How does a binder cover an exposed hydrophobic patch while satisfying the polar groups around it? That is the problem posed by this site on a DUF2591 domain-containing protein from Variovorax, where strands bearing nonpolar side chains lie beside charged loops.

Target sequence: MQIADLSTVALDYWVARAEGLSPVITHEGGEAACRVDSSVYSPSSDWSQGGPLVERHRIMVAWNADHWIAGANSPLDDPRDRIWSGRTALIAAMRAHVASAFGDEV

Starting minibinder, 79 residues: QDYVEEVMRSVDPDFRRFVRRNFPQLAEYVELRKRARGAGEEALRRISAATGLSPEQAQQTARNAMAMYQFFKARREQQ

A model of the two together, with the target as the first chain:
Amino acid sequence: MQIADLSTVALDYWVARAEGLSPVITHEGGEAACRVDSSVYSPSSDWSQGGPLVERHRIMVAWNADHWIAGANSPLDDPRDRIWSGRTALIAAMRAHVASAFGDEV
Amino acid sequence: QDYVEEVMRSVDPDFRRFVRRNFPQLAEYVELRKRARGAGEEALRRISAATGLSPEQAQQTARNAMAMYQFFKARREQQ
């Protein structure tokens, strides 16, 4: 699945995977949530969770016209320099982070 | 500072490919600006209508493209 097509819960799941955590998706009351150690894991929407990741991984984030963009270098052999978009700065940043770990698809 | 003009004048083929891939509206804006030559306000309005970028958004996008390209270039060269 393309990273840009992930729901926010699915994006959060793959951020946890990139961080070496053990996430699970739960469905409580019909609502999906990503959890790590029973706590809601939501770096793509919670600045207290996402901000440290932006800092640690030196993710570049900027406002661009009518949306946010972000970049992080890929460790893959592919020489592509890819910019990731999002409605919020954290969504763009977390997409860029997941892509730097796994490439364009998960 | 005129960041769009800096993008227009760049001869770096890697930067041009980076812009076309990641900022296609800016790439089109730049090409239309080149054709207009000495673009006045009327020409810029037409370019903005065609690309969806106001002149201010085009400058912001050009600045971001240059900054992000240098970010990737600098980190790759450190490796």

Every structure here is a computed model, and every binding outcome is a prediction drawn from it, not a measurement. Each design is ranked against the template, meaning the best design so far. Mutations are always in the binder.

## Design 1: Gln60 to Gly

Problem: Gln60, in helix 5, rests against target Trp63 and Asn64 and hydrogen-bonds to the backbone of target Ala65. How would you characterise predicted binding with Gly here?

Solution: Essentially unchanged, so the template stays. Gly60 only grazes target Asn64, which suggests that the glutamine's contacts add little.

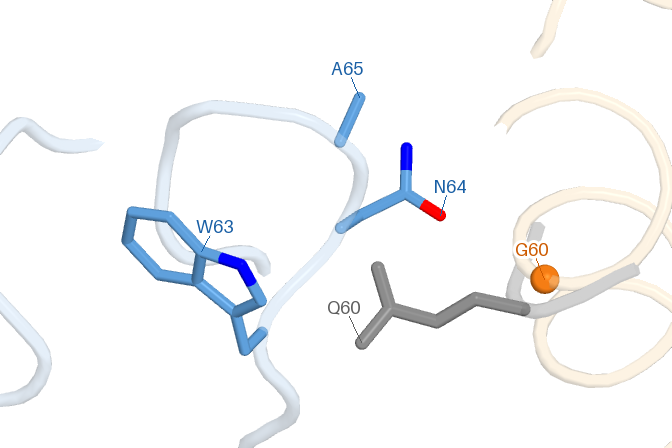
Gln60 to Gly by target Trp63, Asn64 and Ala65, with the old side chain gray, the new residue orange and the target blue. Here and below, any dashes link polar atoms that lie close in one sampled model; the text follows the consensus of the predictions, so the two can differ.

## Design 2: Thr61 to Leu

Problem: Thr61, in helix 5, touches target Asn64 and hydrogen-bonds to it. Can you substitute Leu without expecting to lose binding?

Solution: No, predicted binding drops sharply. Leu61 still touches that asparagine but cannot hydrogen-bond to it. The missing hydroxyl, the added bulk or both probably account for the loss.

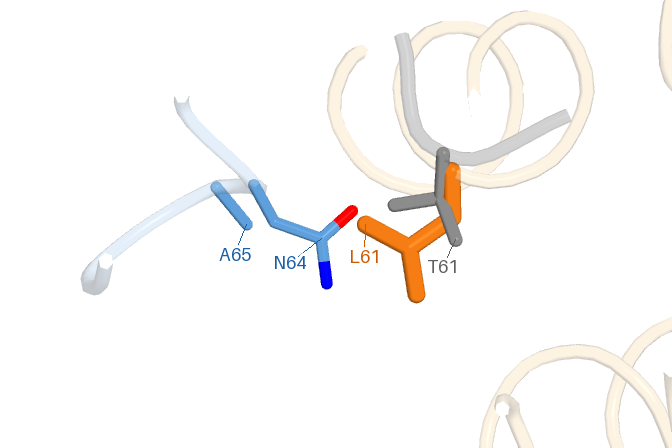
Thr61 to Leu beside target Asn64 and Ala65.

## Design 3: Met8 to Ile

Problem: Met8, in helix 1, makes no lasting contact with the target. Is the predicted effect of Ile on affinity positive, negative or null?

Solution: Null, and Met8 stays. Ile8 also sits away from the target, which likely explains the tolerance.

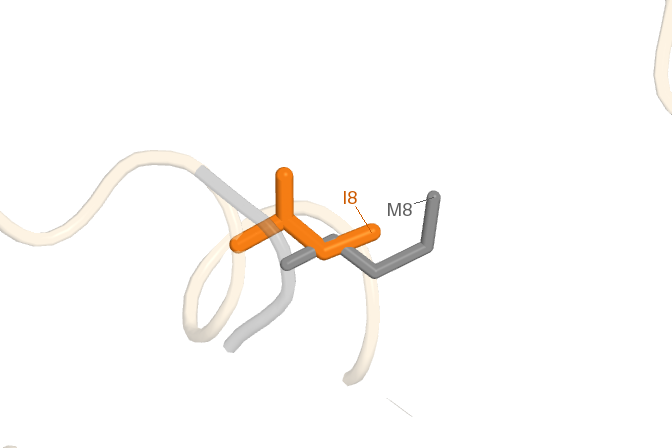
Met8 to Ile, with no target residue near enough to draw.

## Design 4: Asn64 to Phe

Problem: The binder's Asn64, in helix 5, hydrogen-bonds to the target's Trp63 backbone and to the target's own Asn64, and touches target Ile69. Does Phe help or harm predicted binding?

Solution: It harms it greatly. The model finds no reliable binding arrangement, so new contacts cannot be described. A phenyl ring cannot replace the amide's hydrogen bonds and may also be too large.

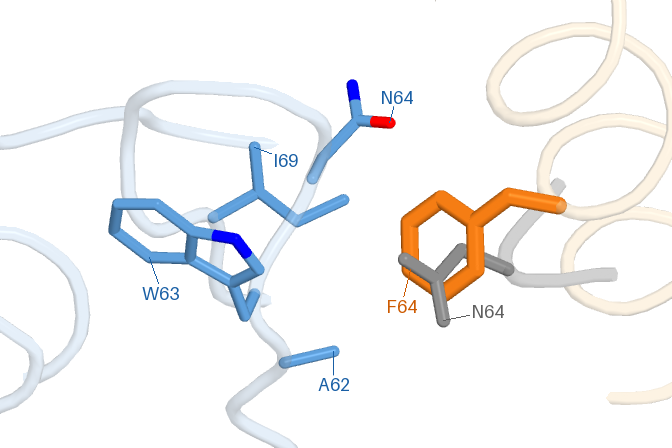
Binder Asn64 to Phe near target Ala62, Trp63, Asn64 and Ile69.

## Design 5: Thr61 to Ser

Problem: Thr61 offers a hydroxyl to target Asn64 and leans against it. What happens to predicted binding with Ser?

Solution: It improves, and this design becomes the template. Ser61 keeps the hydrogen bond without the packing. Binder Phe23 now reaches target Asn64, while binder Asn64 leaves target Ile69. Together with the Leu result, this suggests that a small hydrogen-bonding side chain fits best.

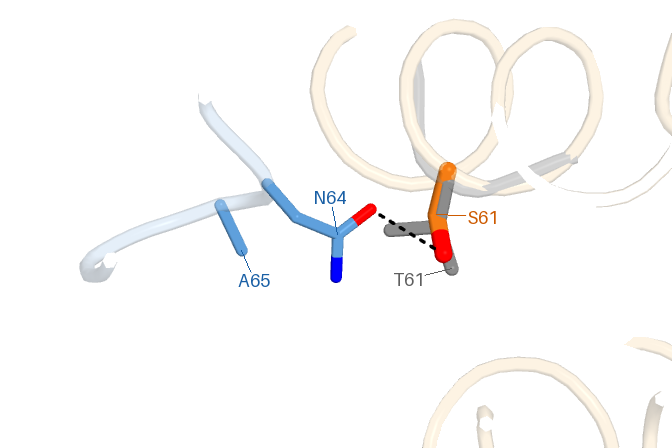
Thr61 to Ser beside target Asn64 and Ala65.

## Design 6: Phe72 to Trp

Problem: Phe72, in helix 5, lies across target Gly71, Ala72, Asp81 and Ile83. Can you switch to Trp and expect binding to hold?

Solution: No, binding is predicted to drop. Of those partners, Trp72 keeps only Gly71 and Ile83, perhaps because the larger ring cannot settle into the same space.

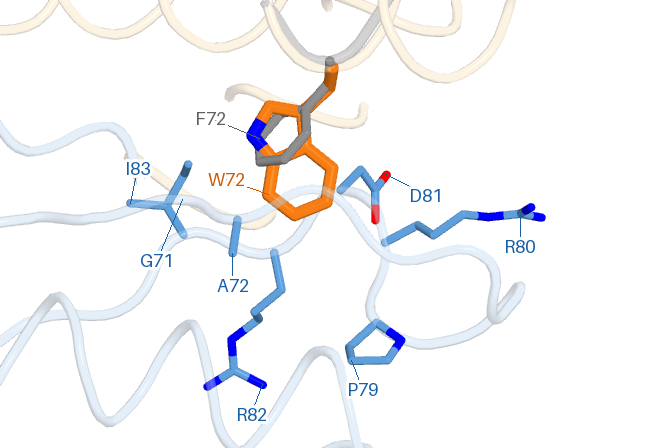
Phe72 to Trp near target Gly71, Ala72, Asp81 and Ile83.

## Design 7: Asn22 to Trp

Problem: Asn22, in helix 2, hydrogen-bonds to the target backbone at Asp81 and Ile83 and rests on the latter. Is the modelled effect of Trp on affinity positive, negative or null?

Solution: Negative. Trp22 covers target Asp81, Arg82 and Ile83, and binder Phe72 also reaches that arginine, but the backbone hydrogen bonds vanish. Extra packing apparently does not repay their loss.

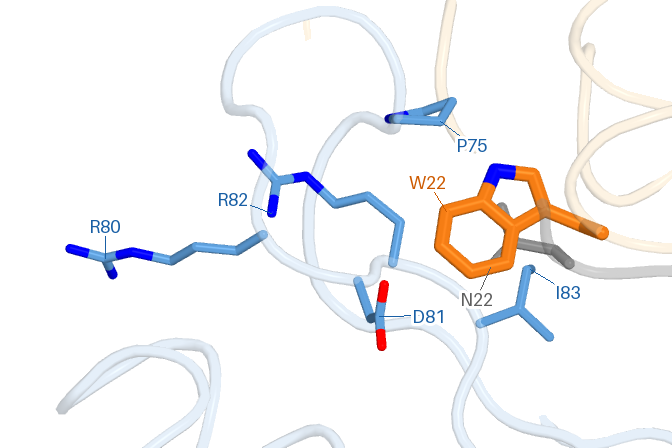
Asn22 to Trp by target Asp81, Arg82 and Ile83.

## Design 8: Arg75 to Gln

Problem: Arg75, in helix 5, touches target Asn73 and hydrogen-bonds to the backbone of target Arg58, close to its positive charge. Plainly, does Gln help or harm predicted binding?

Solution: Neither, really, so Arg75 stays. Gln75 keeps only the Asn73 contact, and binder Asn64 regains target Ile69. Losing a hydrogen bond and relieving a repulsion may cancel out.

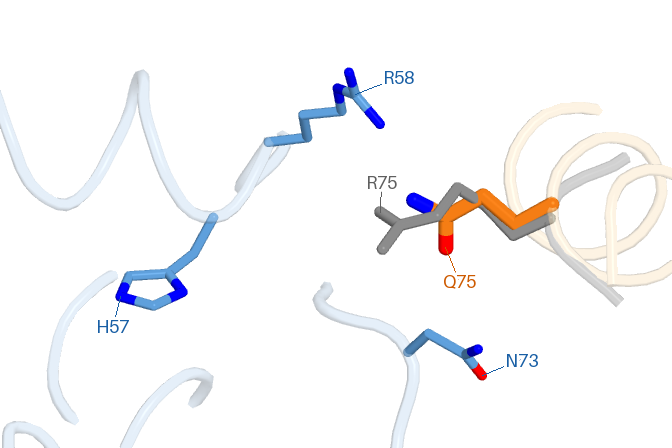
Arg75 to Gln near target His57, Arg58 and Asn73.

## Design 9: Ala67 to Ser

Problem: Ala67, in helix 5, just brushes target Met60. How would you describe predicted binding with Ser?

Solution: About the same, so Ala67 stays. Ser67 makes equally faint contact, and binder Asn64 again picks up target Ile69. The position seems too peripheral for a hydroxyl to matter.

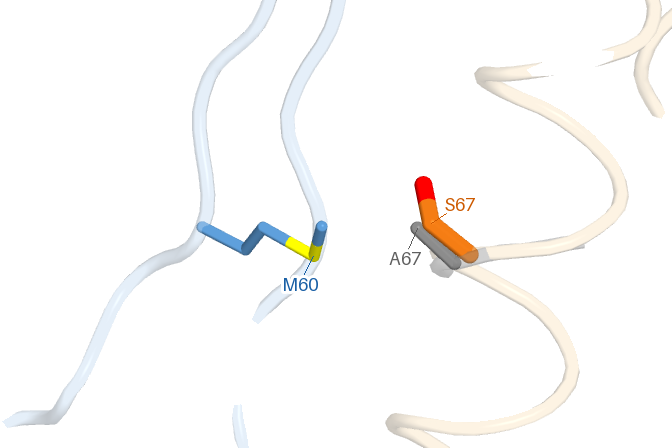
Ala67 to Ser beside target Met60.

## Design 10: Phe23 to Ser

Problem: Phe23, in the loop after helix 2, sits against target Asn64 and Ile69. Could you order the Ser variant without worrying about predicted binding?

Solution: No, it falls steeply. Ser23 has no stable target contact, and binder Phe72 loses target Ile83. Binder Arg21, Asn64 and Phe71 gain contacts, but these apparently cannot replace the hydrophobic cover.

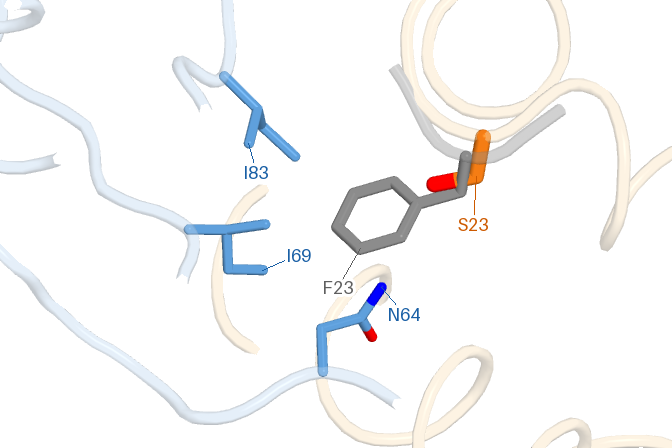
Phe23 to Ser near target Asn64, Ile69 and Ile83.

## Design 11: Phe23 to Asp

Problem: Now Asp replaces the same ring next to target Asn64 and Ile69. Is the computed effect on affinity positive, negative or null?

Solution: Strongly negative. Asp23 hardly reaches target Asn64, and despite gains elsewhere, binder Phe72 again loses target Ile83. A carboxylate is probably costly to strip of water beside nonpolar side chains.

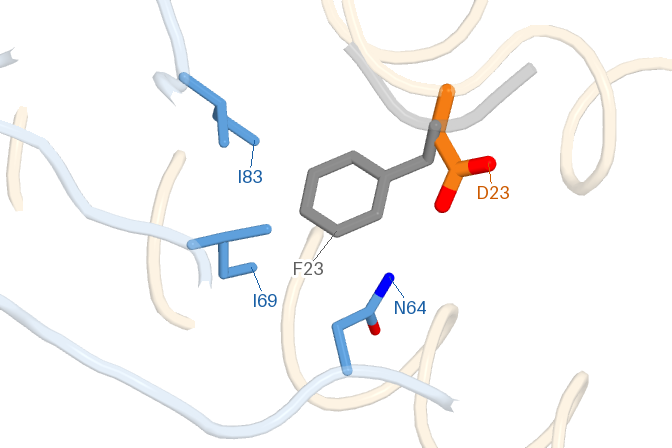
Phe23 to Asp near target Asn64, Ile69 and Ile83.

## Design 12: Met68 to Phe

Problem: Met68, in helix 5, nestles among target Met60, Ile69, Ala70 and Ile83. Is Phe expected to help or harm binding?

Solution: It helps in the prediction, and Phe68 joins Ser61 in the template. The ring keeps those partners and adds target Val61 and Ala62. A broad, flat side chain likely covers these hydrophobic strands more fully.

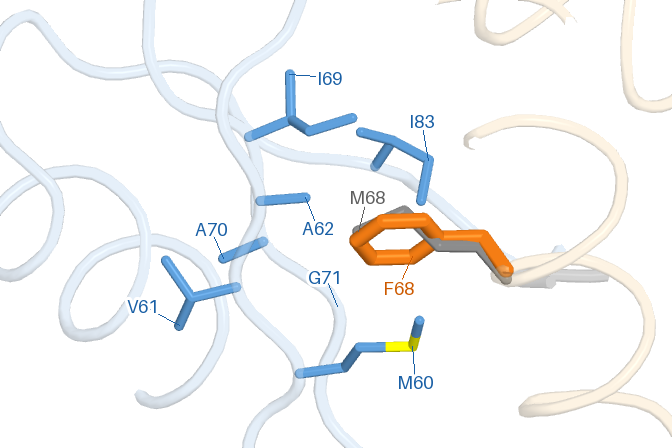
Met68 to Phe among target Met60, Val61, Ala62, Ile69, Ala70 and Ile83.

## Design 13: Phe68 to Leu

Problem: Phe68 spans target Met60, Val61, Ala62, Ile69, Ala70 and Ile83. What becomes of predicted binding with Leu?

Solution: It is severely impaired. Leu68 reaches only target Met60 and Ile69. Hydrophobicity alone seems insufficient, as leucine lacks both methionine's reach and phenylalanine's breadth.

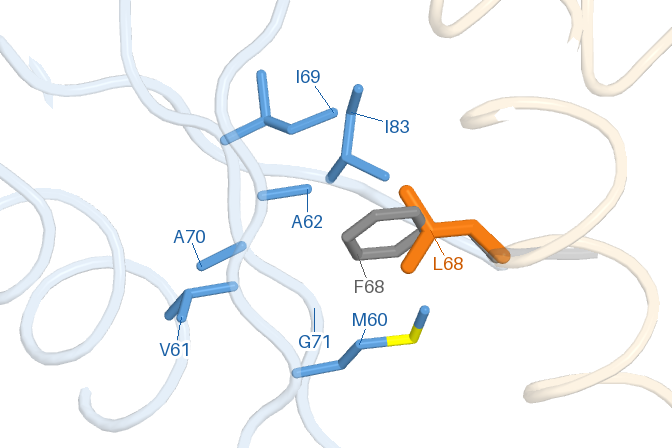
Phe68 to Leu among target Met60, Val61, Ala62, Ile69, Ala70 and Ile83.

## Design 14: Asn22 to Arg

Problem: Asn22 still hydrogen-bonds to the target backbone at Asp81 and Ile83, and touches target Arg82 and Ile83. Can Arg go in with no expected loss of binding?

Solution: No, predicted binding drops. Arg22 keeps the packing and the Asp81 bond, but loses the Ile83 bond and brings positive charge near target Arg82. Binder Phe23 also parts from target Asn64 and Ile83. As with Trp, lost backbone bonding is a likely cause, here perhaps compounded by repulsion.

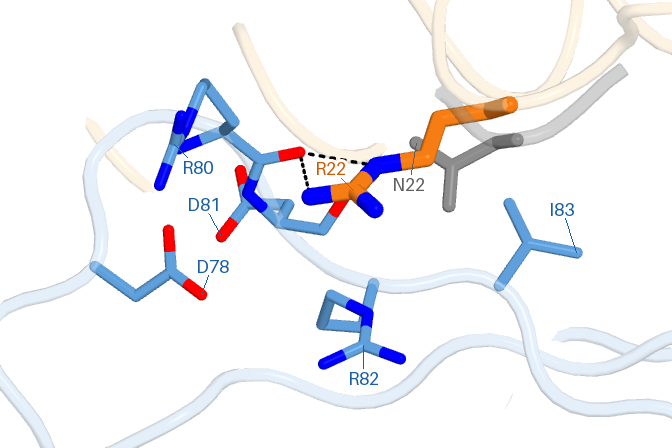
Asn22 to Arg by target Asp81, Arg82 and Ile83.

## Design 15: Phe23 to Leu

Problem: In the current template, Phe23 contacts target Asn64, Ile69 and Ile83. Is the predicted effect of Leu on affinity positive, negative or null?

Solution: Positive, and Leu23 enters the template. It touches only target Ile83, which binder Phe72 gives up. Unlike Ser and Asp, leucine keeps the position hydrophobic, but the contacts do not explain its advantage over Phe.

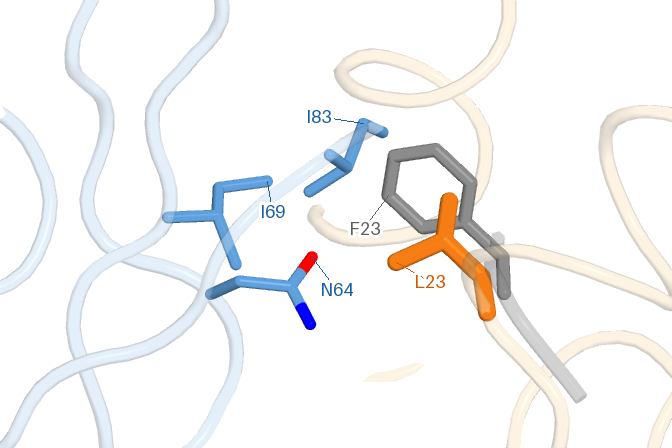
Phe23 to Leu near target Asn64, Ile69 and Ile83.

## Design 16: Phe72 to Ala

Problem: Phe72 now rests on target Gly71, Asp81 and Arg82. Does Ala help or harm modelled binding?

Solution: It harms it. Ala72 keeps only target Asp81, and binder Phe71 loses target Gly71. Binder Arg76 gains target Pro79, while binder Arg17 nears the like-charged target Arg80. Alanine probably underfills a space that tryptophan overfills.

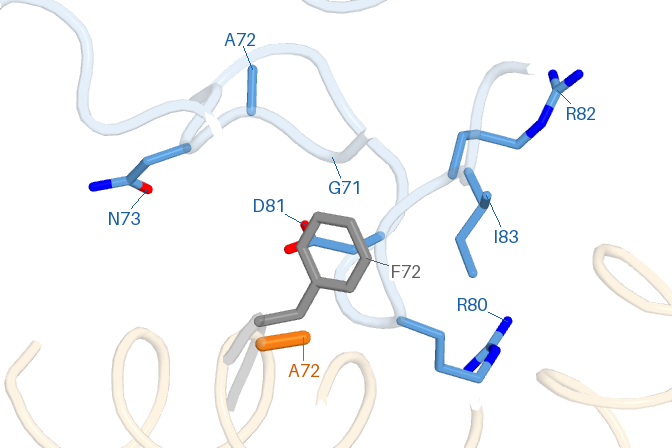
Phe72 to Ala near target Gly71, Asp81, Arg82 and Ile83.

## What this target wants

The best design of the series carries Phe23 to Leu, Thr61 to Ser and Met68 to Phe. It is predicted to bind far better than the start, through a confidently modelled interface.

Final sequence: QDYVEEVMRSVDPDFRRFVRRNLPQLAEYVELRKRARGAGEEALRRISAATGLSPEQAQQSARNAMAFYQFFKARREQQ

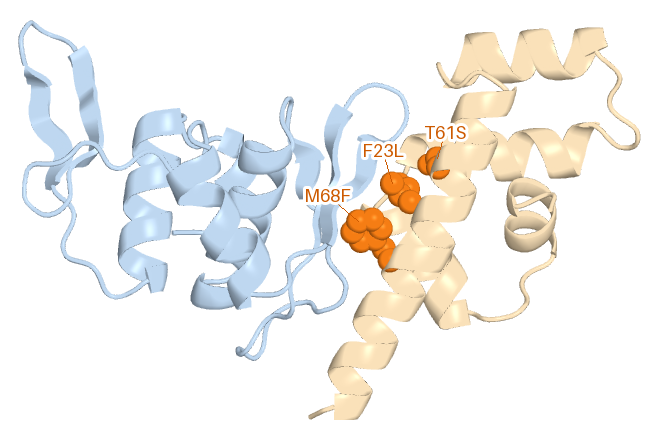
The final complex, with the target pale blue, the binder pale orange and the side chains that differ from the start as orange spheres.

The predictions favor a hydrophobic centre with carefully sized side chains. Binder position 68 does best with Phe, spread over the target strands around Met60, Ile69 and Ile83. Binder position 72 prefers Phe to both Trp and Ala, and position 23 needs a nonpolar residue, with Leu the best tried.

Around that centre, they favor compact hydrogen-bonding residues on the binder: Asn22 for the target backbone at Asp81 and Ile83, Ser61 for target Asn64, and Asn64 for that same asparagine and the target's Trp63 backbone. Binder Arg76 forms a salt bridge with target Asp81, though no mutation tests its value.

Binder positions 8, 60, 67 and 75 tolerate the one substitution tried at each. The predictions argue against bulky replacements at 22, 61 and 64, small polar or acidic residues at 23, and a shorter side chain such as Leu at 68.